# Tuning a minibinder against UPF0102 protein ENP65_01200

The starting design is a 66-residue minibinder that lays two helices against UPF0102 protein ENP65_01200, from a Dehalococcoidia bacterium.

Target: MSRTGEAGRQAERAARDYLVGQGYTVREVNFRTRLGEVDIIAEKDGCVVFVEVRARRAGGLAGPAESVTPRKLWRLVQAALEYRANRPELPPQVRFDFIGVELDGAGRPRRLDHIENILEAPPGLI

Starting design: SKEEKLRKNFKSLNFLLYIVLEPVVKLYKGAKSKKEREEIEEEGEEAIALIEKDFERRIRRILEEQ

Modelled complex:
Amino acid sequence: MSRTGEAGRQAERAARDYLVGQGYTVREVNFRTRLGEVDIIAEKDGCVVFVEVRARRAGGLAGPAESVTPRKLWRLVQAALEYRANRPELPPQVRFDFIGVELDGAGRPRRLDHIENILEAPPGLI
Amino acid sequence: SKEEKLRKNFKSLNFLLYIVLEPVVKLYKGAKSKKEREEIEEEGEEAIALIEKDFERRIRRILEEQ
């Protein structure tokens, strides 16, 4: 079971590097509240982006439709509400993204899929 | 295909979450104390639990189809 946590950390590092390479500023990683959690909080072009990261071995499911549950989406929303509550300087635009990372046997990323805007919340709700 | 059905199921989940979550989020943003926010979070947990089992059942059904 500790191997699952290691794969998650490796995927998270890969996702962070990818986002930085795409021009995002990473604000926080592994943000947790009482009921919420999000793997990466990033910012780009006036948008705060809350990112769920999933690790996969070769041949695993990679998309949000196959791996993101109602519970996970709710936890992302709760994290976003908490994160913004005391940070009025944040830009008002919010987005929720998914990054799937396929790792090889040595833990190196082989493929990364970035899916933007996986939760279409009403404007201004969050 | 299974992929198409999974995508449609995820899209309907998004819509259902919006309906369920919007009132909870609005109450949360209007709450006056940490205690009130925590109570509203628990209401959200209960609402999510109701739809979570239905979502998991739908996914299982799709994955078991030919």
């Amino acid at each position: 079971m500790s191997r699952t946590g290691e794969a998650g950390r490796q995927a998270e590092r890969a996702a962070r590097d990818y986002l930085v390479g795409q021009g995002y500023t990473v604000r926080e990683v592994n943000f947790r509240t009482r009921l919420g959690e999000v793997d990466i909080i990033a910012e780009k072009d006036g948008c705060v982006v809350f990112v769920e990261v999933r690790a996969r071995r070769a041949g695993g499911l990679a998309g949000p439709a196959e791996s993101v549950t109602p519970r996970k989406l709710w936890r992302l929303v709760q994290a976003a509400l908490e994160y913004r509550a005391n940070r009025p300087e944040l830009p008002p635009q919010v987005r929720f993204d998914f990054i799937g990372v396929e790792l090889d046997g040595a833990g190196r990323p082989r493929r990364l899929d970035h899916i933007e805007n996986i939760l279409e919340a009403p404007p201004g709700l969050i | 295909s299974k992929e198409e059905k999974l995508r449609k199921n995820f899209k309907s989940l998004n819509f259902l979450l919006y309906i369920v979550l919007e009132p909870v989020v609005k109450l949360y943003k209007g709450a006056k104390s940490k205690k009130e926010r925590e109570e509203i979070e628990e209401e959200g947990e209960e609402a999510i639990a109701l739809i979570e089992k239905d979502f998991e059942r739908r996914i299982r059904r799709i994955l078991e189809e030919q």

Helix 1 runs along a largely nonpolar stretch of the target, including Pro70, Leu73, Trp74 and Leu81, and touches the loop from Ile118 onward. Helix 2 shares Pro70 and Trp74 and presents glutamates to the target's Arg34 and Arg71.

All structures and binding effects here come from computation, not experiment. Each mutant is built from and compared with the reference, the best design so far. Changes always refer to binder residues.

## 1. V24Q

What does V24Q do in helix 1? It is predicted to diminish binding. Val24 rests against the target's Trp74, whereas the mutant cannot be placed reliably on the target. A polar amide probably suits that aromatic surface less well than valine does.

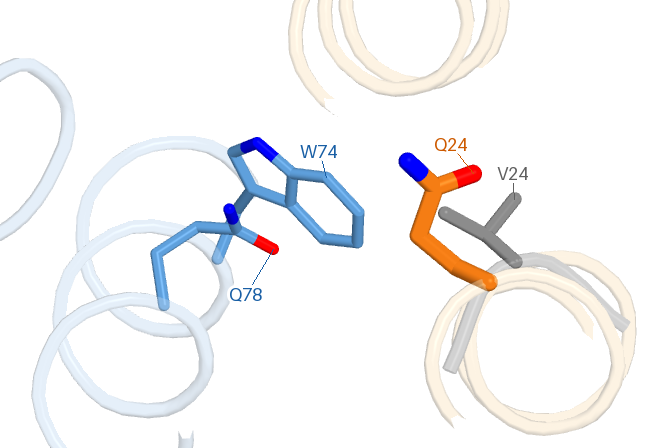
V24Q near Trp74 and Gln78, with the old side chain gray, the new one orange and target residues blue. Only one of the repeated predictions is pictured each time, with dashes for its possible hydrogen bonds; the text counts only contacts that most of the models share.

## 2. L13M

How does L13M, earlier in helix 1, fare? This mutant is expected to be a stronger binder and becomes the reference. Leu13 touches the target's Pro70, while the longer, flexible methionine also reaches Leu73. The added nonpolar contact seems to outweigh hydrogen bonds lost from the binder's Asn14 and Tyr28.

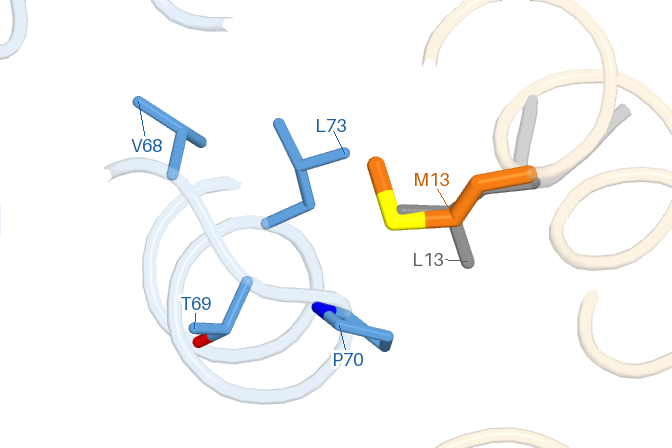
L13M beside the target's Val68, Thr69, Pro70 and Leu73.

## 3. N14Q and I48V

What follows from one change in each helix, N14Q and I48V? The pair is predicted to boost binding greatly, and both are carried forward. Gln14 keeps asparagine's hydrogen bond to the target's Ile118 backbone but leaves Leu119. Val48, like isoleucine, lies against the target's Pro70, Arg71 and Trp74. Elsewhere, the binder's Glu41 gains packing and a hydrogen bond with Gln78. The smaller valine may let helix 2 settle better, but neither change can be credited alone.

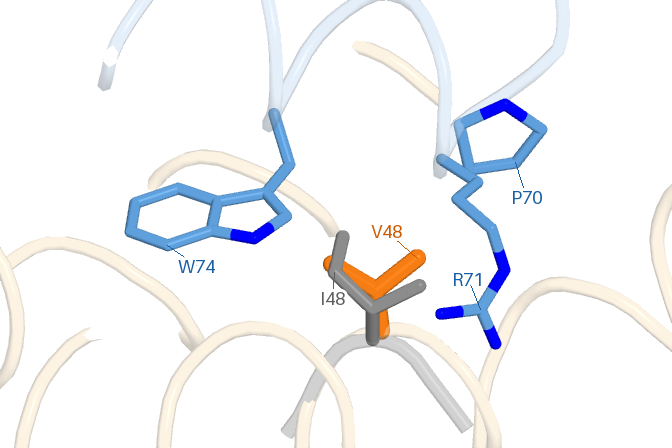
I48V against the target's Pro70, Arg71 and Trp74.

## 4. E45N

What happens with E45N, in the middle of helix 2? A much weaker binder is expected. Glu45 forms salt bridges with the target's Arg71 and Arg75, touches Leu35 and hydrogen-bonds to Trp74. Asparagine, shorter and neutral, keeps only the Trp74 bond, and the binder's Glu41 loses Gln78. The missing charge is a likely cause.

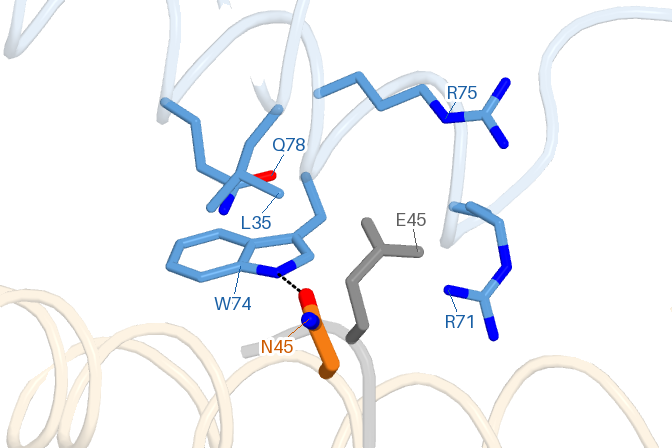
E45N among the target's Leu35, Arg71, Trp74, Arg75 and Gln78.

## 5. E22Q

And E22Q, in helix 1? It is predicted to diminish binding. Either side chain only grazes the target's Leu125, so local contacts do not explain the result. Farther off, the binder's Lys11 loses a salt bridge to Glu120 and Glu41 leaves Gln78, although Lys29 and Glu38 gain contacts.

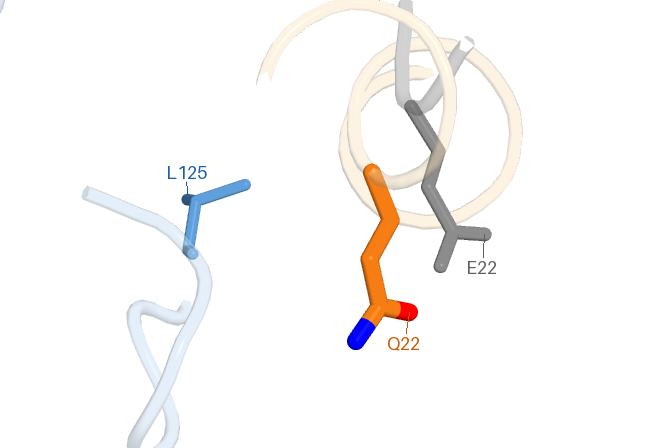
E22Q next to the target's Leu125.

## 6. L6Q and M13W

How do L6Q and M13W combine in helix 1? The mutant is expected to be a far weaker binder. Leu6 brushes the target's Ala65, whereas Gln6 hydrogen-bonds to Glu66. Trp13 adds Thr69 to methionine's contacts, but the binder's Glu45 loses its salt bridge to Arg75. The bulky ring may disturb the fit, though its effect cannot be separated from that of L6Q.

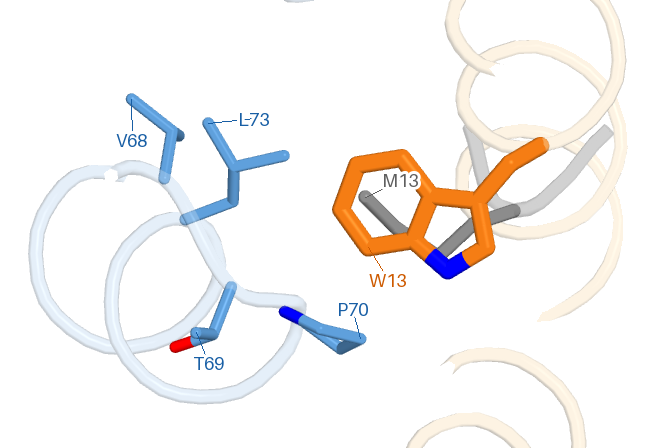
M13W beside the target's Val68, Thr69, Pro70 and Leu73.

## 7. E45I

What is the effect of E45I? It is predicted to diminish binding sharply. No dependable bound arrangement emerges. Isoleucine can offer neither glutamate's salt bridges to the target's Arg71 and Arg75 nor its hydrogen bond to Trp74, which plausibly accounts for the drop.

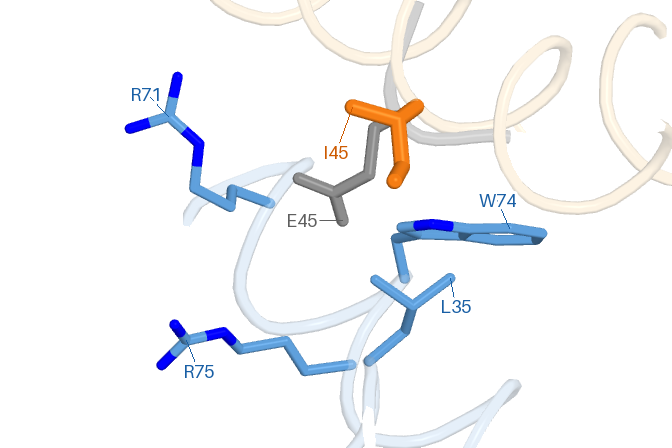
E45I near the target's Leu35, Arg71, Trp74 and Arg75.

## 8. E41T

What about E41T, a turn earlier in helix 2? A much weaker binder is expected. Glu41 pairs with the target's Arg34 and hydrogen-bonds to Gln78, while threonine merely rests against Leu35 and Trp74. The binder's Glu42 and Glu45 also lose salt bridges, although Glu38 gains one. Glutamate's reach and charge appear to be worth its proximity to the target's like-charged Glu82.

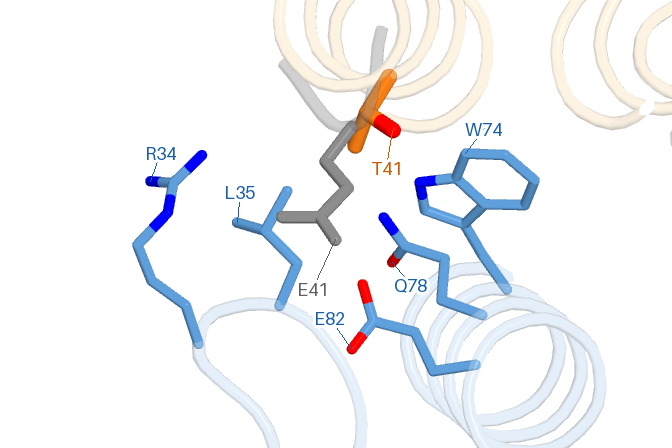
E41T among the target's Arg34, Leu35, Trp74, Gln78 and Glu82.

## 9. L21I and E45Q

How does L21I fare together with E45Q? The combination is predicted to diminish binding. In helix 1, Ile21 keeps leucine's contact with the target's Trp74 and adds Val77. Gln45 only leans on Trp74, without glutamate's salt bridges or hydrogen bond. Lost charge would fit the other results at position 45, but L21I may contribute too.

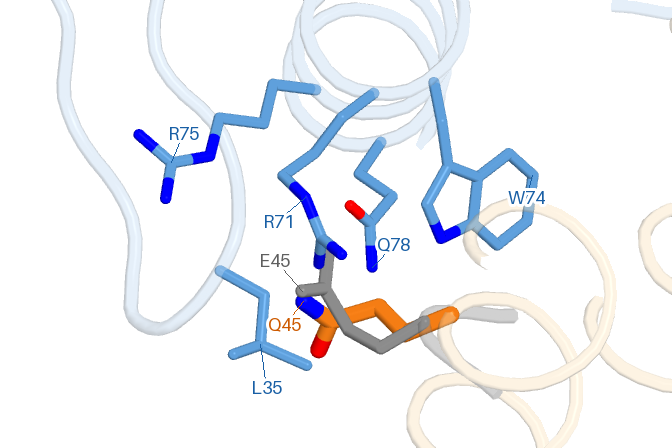
E45Q among the target's Leu35, Arg71, Trp74, Arg75 and Gln78.

## 10. L21F

What does L21F do? This mutant is expected to be a far weaker binder. Phenylalanine extends leucine's contact with the target's Trp74 to Leu73, Val77 and Leu119, yet the binder's Glu45 loses Arg75. The ring may crowd the interface, so touching more residues need not mean fitting better.

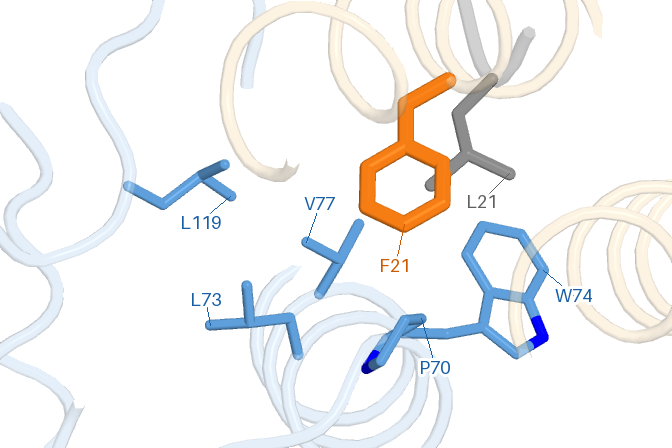
L21F amid the target's Pro70, Leu73, Trp74, Val77 and Leu119.

## 11. E45L

Where does E45L lead? Binding is predicted to diminish greatly. As with isoleucine, the way the mutant sits on the target is uncertain. Leucine generally suits helices well, so the likelier problem is an uncharged side chain where glutamate paired with the target's Arg71 and Arg75.

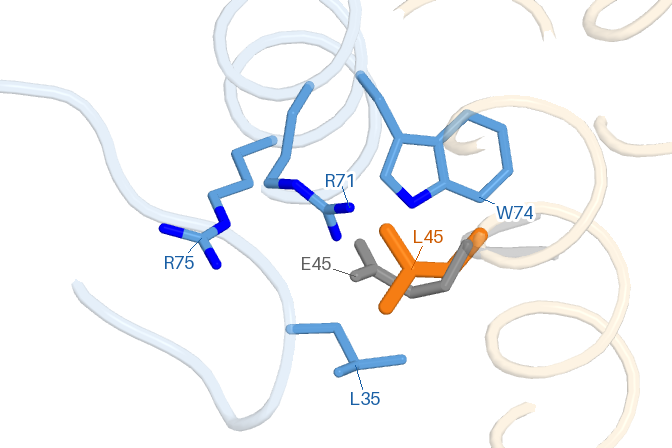
E45L near the target's Leu35, Arg71, Trp74 and Arg75.

## 12. K11L and E22N

What comes of K11L with E22N, both in helix 1? A weaker binder is expected. Leu11 gives up lysine's salt bridge to the target's Glu120 and finds no lasting partner. Asn22 meets Pro122 and Pro123 instead of Leu125, which the binder's Tyr18 also leaves. The lost salt bridge or the rearranged loop contacts could be responsible.

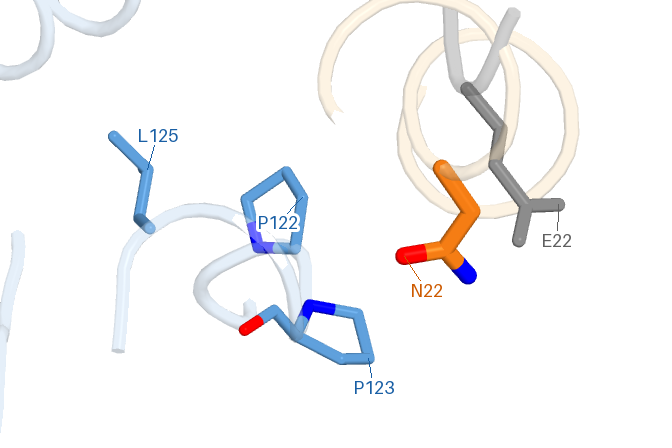
E22N by the target's Pro122, Pro123 and Leu125.

## 13. Y18L

How does Y18L, in helix 1, compare? It is predicted to boost binding and joins the reference. Tyr18 spreads over the target's Leu119 to Pro122 and Leu125, while leucine touches only Leu119 and Ala121. The binder's Gln14 now meets Leu119 and hydrogen-bonds to the Glu120 backbone. The smaller side chain may let this loop nestle closer.

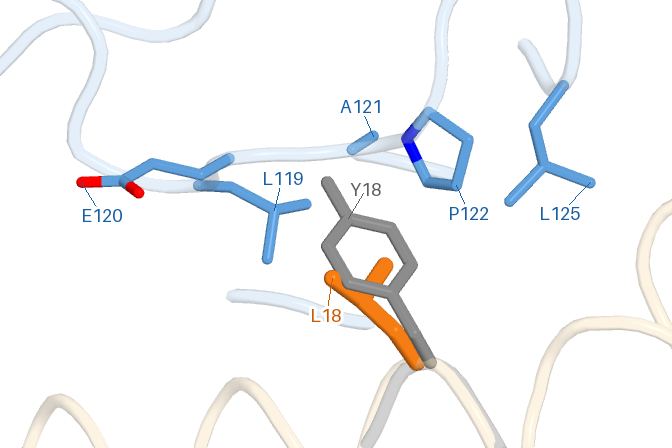
Y18L along the target's Leu119, Glu120, Ala121, Pro122 and Leu125.

## 14. E45Q

What does E45Q do on its own? The mutant is expected to be a weaker binder. It sits differently on the target, and Gln45 keeps none of glutamate's contacts with Leu35, Arg71, Trp74 and Arg75. Since glutamine nearly matches glutamate in size and shape, this points to charge as the key property.

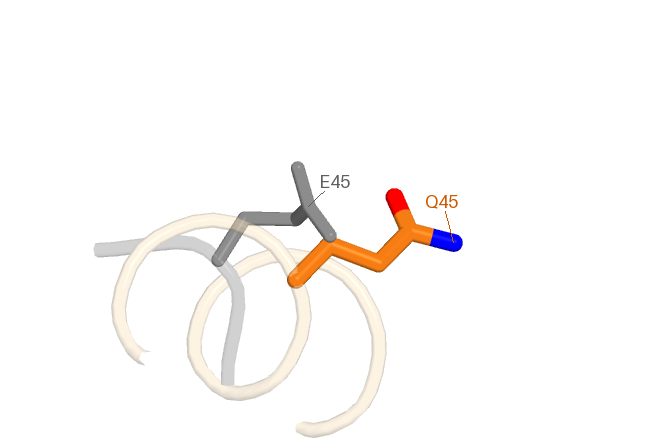
E45Q, with the old binder overlaid on the new pose and no target residue close enough to draw.

## 15. E52D

What happens with E52D, farther along helix 2? It is predicted to diminish binding. Glu52 forms a salt bridge with the target's Arg71, whereas aspartate bonds to that residue's backbone and touches Pro70. The binder shifts, and its Tyr28 and Glu41 lose hydrogen bonds to Gln78. The charge is unchanged, so reach seems to matter too.

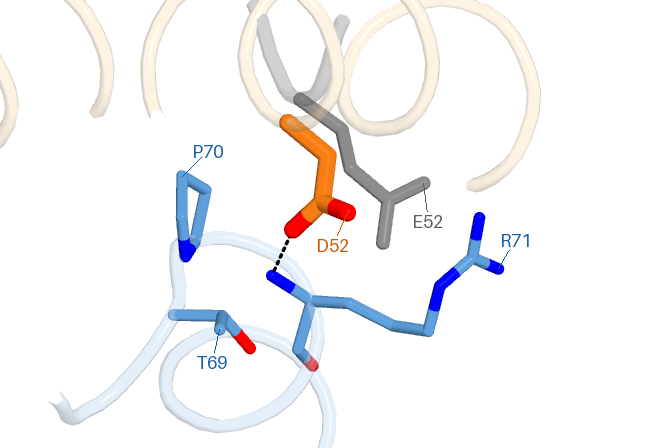
E52D near the target's Thr69, Pro70 and Arg71.

## 16. F10V and V25W

How do F10V and V25W fare in helix 1? A weaker binder is expected. Phe10 covers the target's Pro64, Ala65, Val68, Leu73 and Ile118, and Val25 meets Leu81 and Leu125. The mutant adopts another position, in which neither replacement holds a contact. Valine may be too small at 10, tryptophan too large at 25, or both.

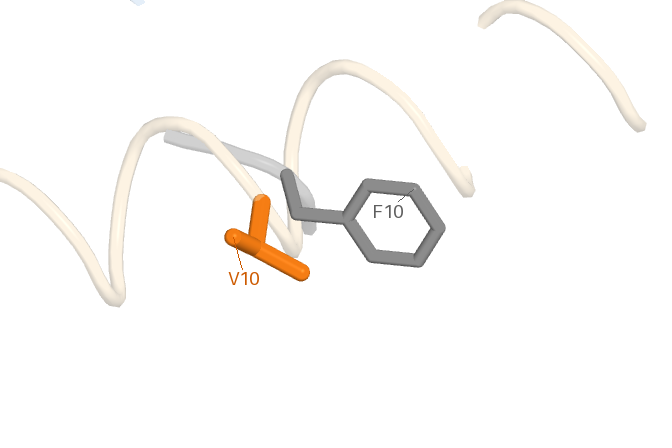
F10V, with the old binder overlaid on the new pose and no target residue close enough to draw.

## 17. L6A and E38D

What results from L6A in helix 1 and E38D in helix 2? Together they are predicted to diminish binding. Leu6 rests on the target's Glu66, and Glu38 lies against Arg34, with a backbone hydrogen bond. The binder docks differently and both shorter residues lose touch with the target. Either shortening could be the cause.

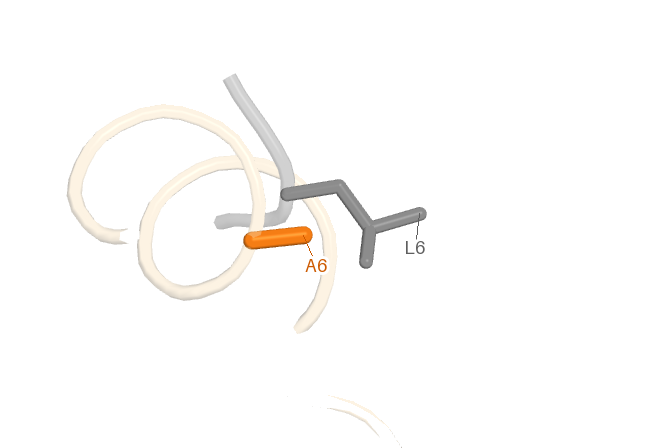
L6A, with the old binder overlaid on the new pose and no target residue close enough to draw.

## What the target wants

The best design is the mutant from step 13, carrying L13M, N14Q, Y18L and I48V. It is expected to be a far stronger binder than the start, and its interface is modelled with confidence.

Final design: SKEEKLRKNFKSMQFLLLIVLEPVVKLYKGAKSKKEREEIEEEGEEAVALIEKDFERRIRRILEEQ

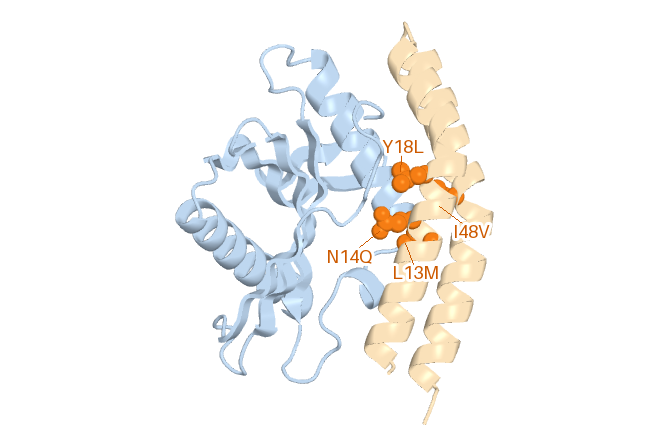
The final complex, with the target pale blue, the binder pale orange and side chains that differ from the start as orange spheres.

On helix 1, the predictions favor nonpolar side chains of fitting size: Phe10 in the patch around the target's Val68, Met13 on Pro70 and Leu73, Leu18 on Leu119 and Ala121, Leu21 and Val24 on Trp74, and Val25 on Leu81 and Leu125. The binder's Gln14 adds hydrogen bonds to the target's loop backbone, though it was tested only together with Val48.

On helix 2, they favor long acidic side chains facing the target's arginines: Glu41 toward Arg34 and Gln78, Glu52 toward Arg71, and especially Glu45 between Arg71 and Arg75. The binder's Val48 supplies compact packing on Pro70 and Trp74.

The predictions argue against removing the charge at binder positions 22, 41 or 45, shortening Glu52, placing a polar amide at 24 or putting an aromatic ring at 21. Tryptophan at 13 or 25 is also suspect, although each was seen only alongside another change.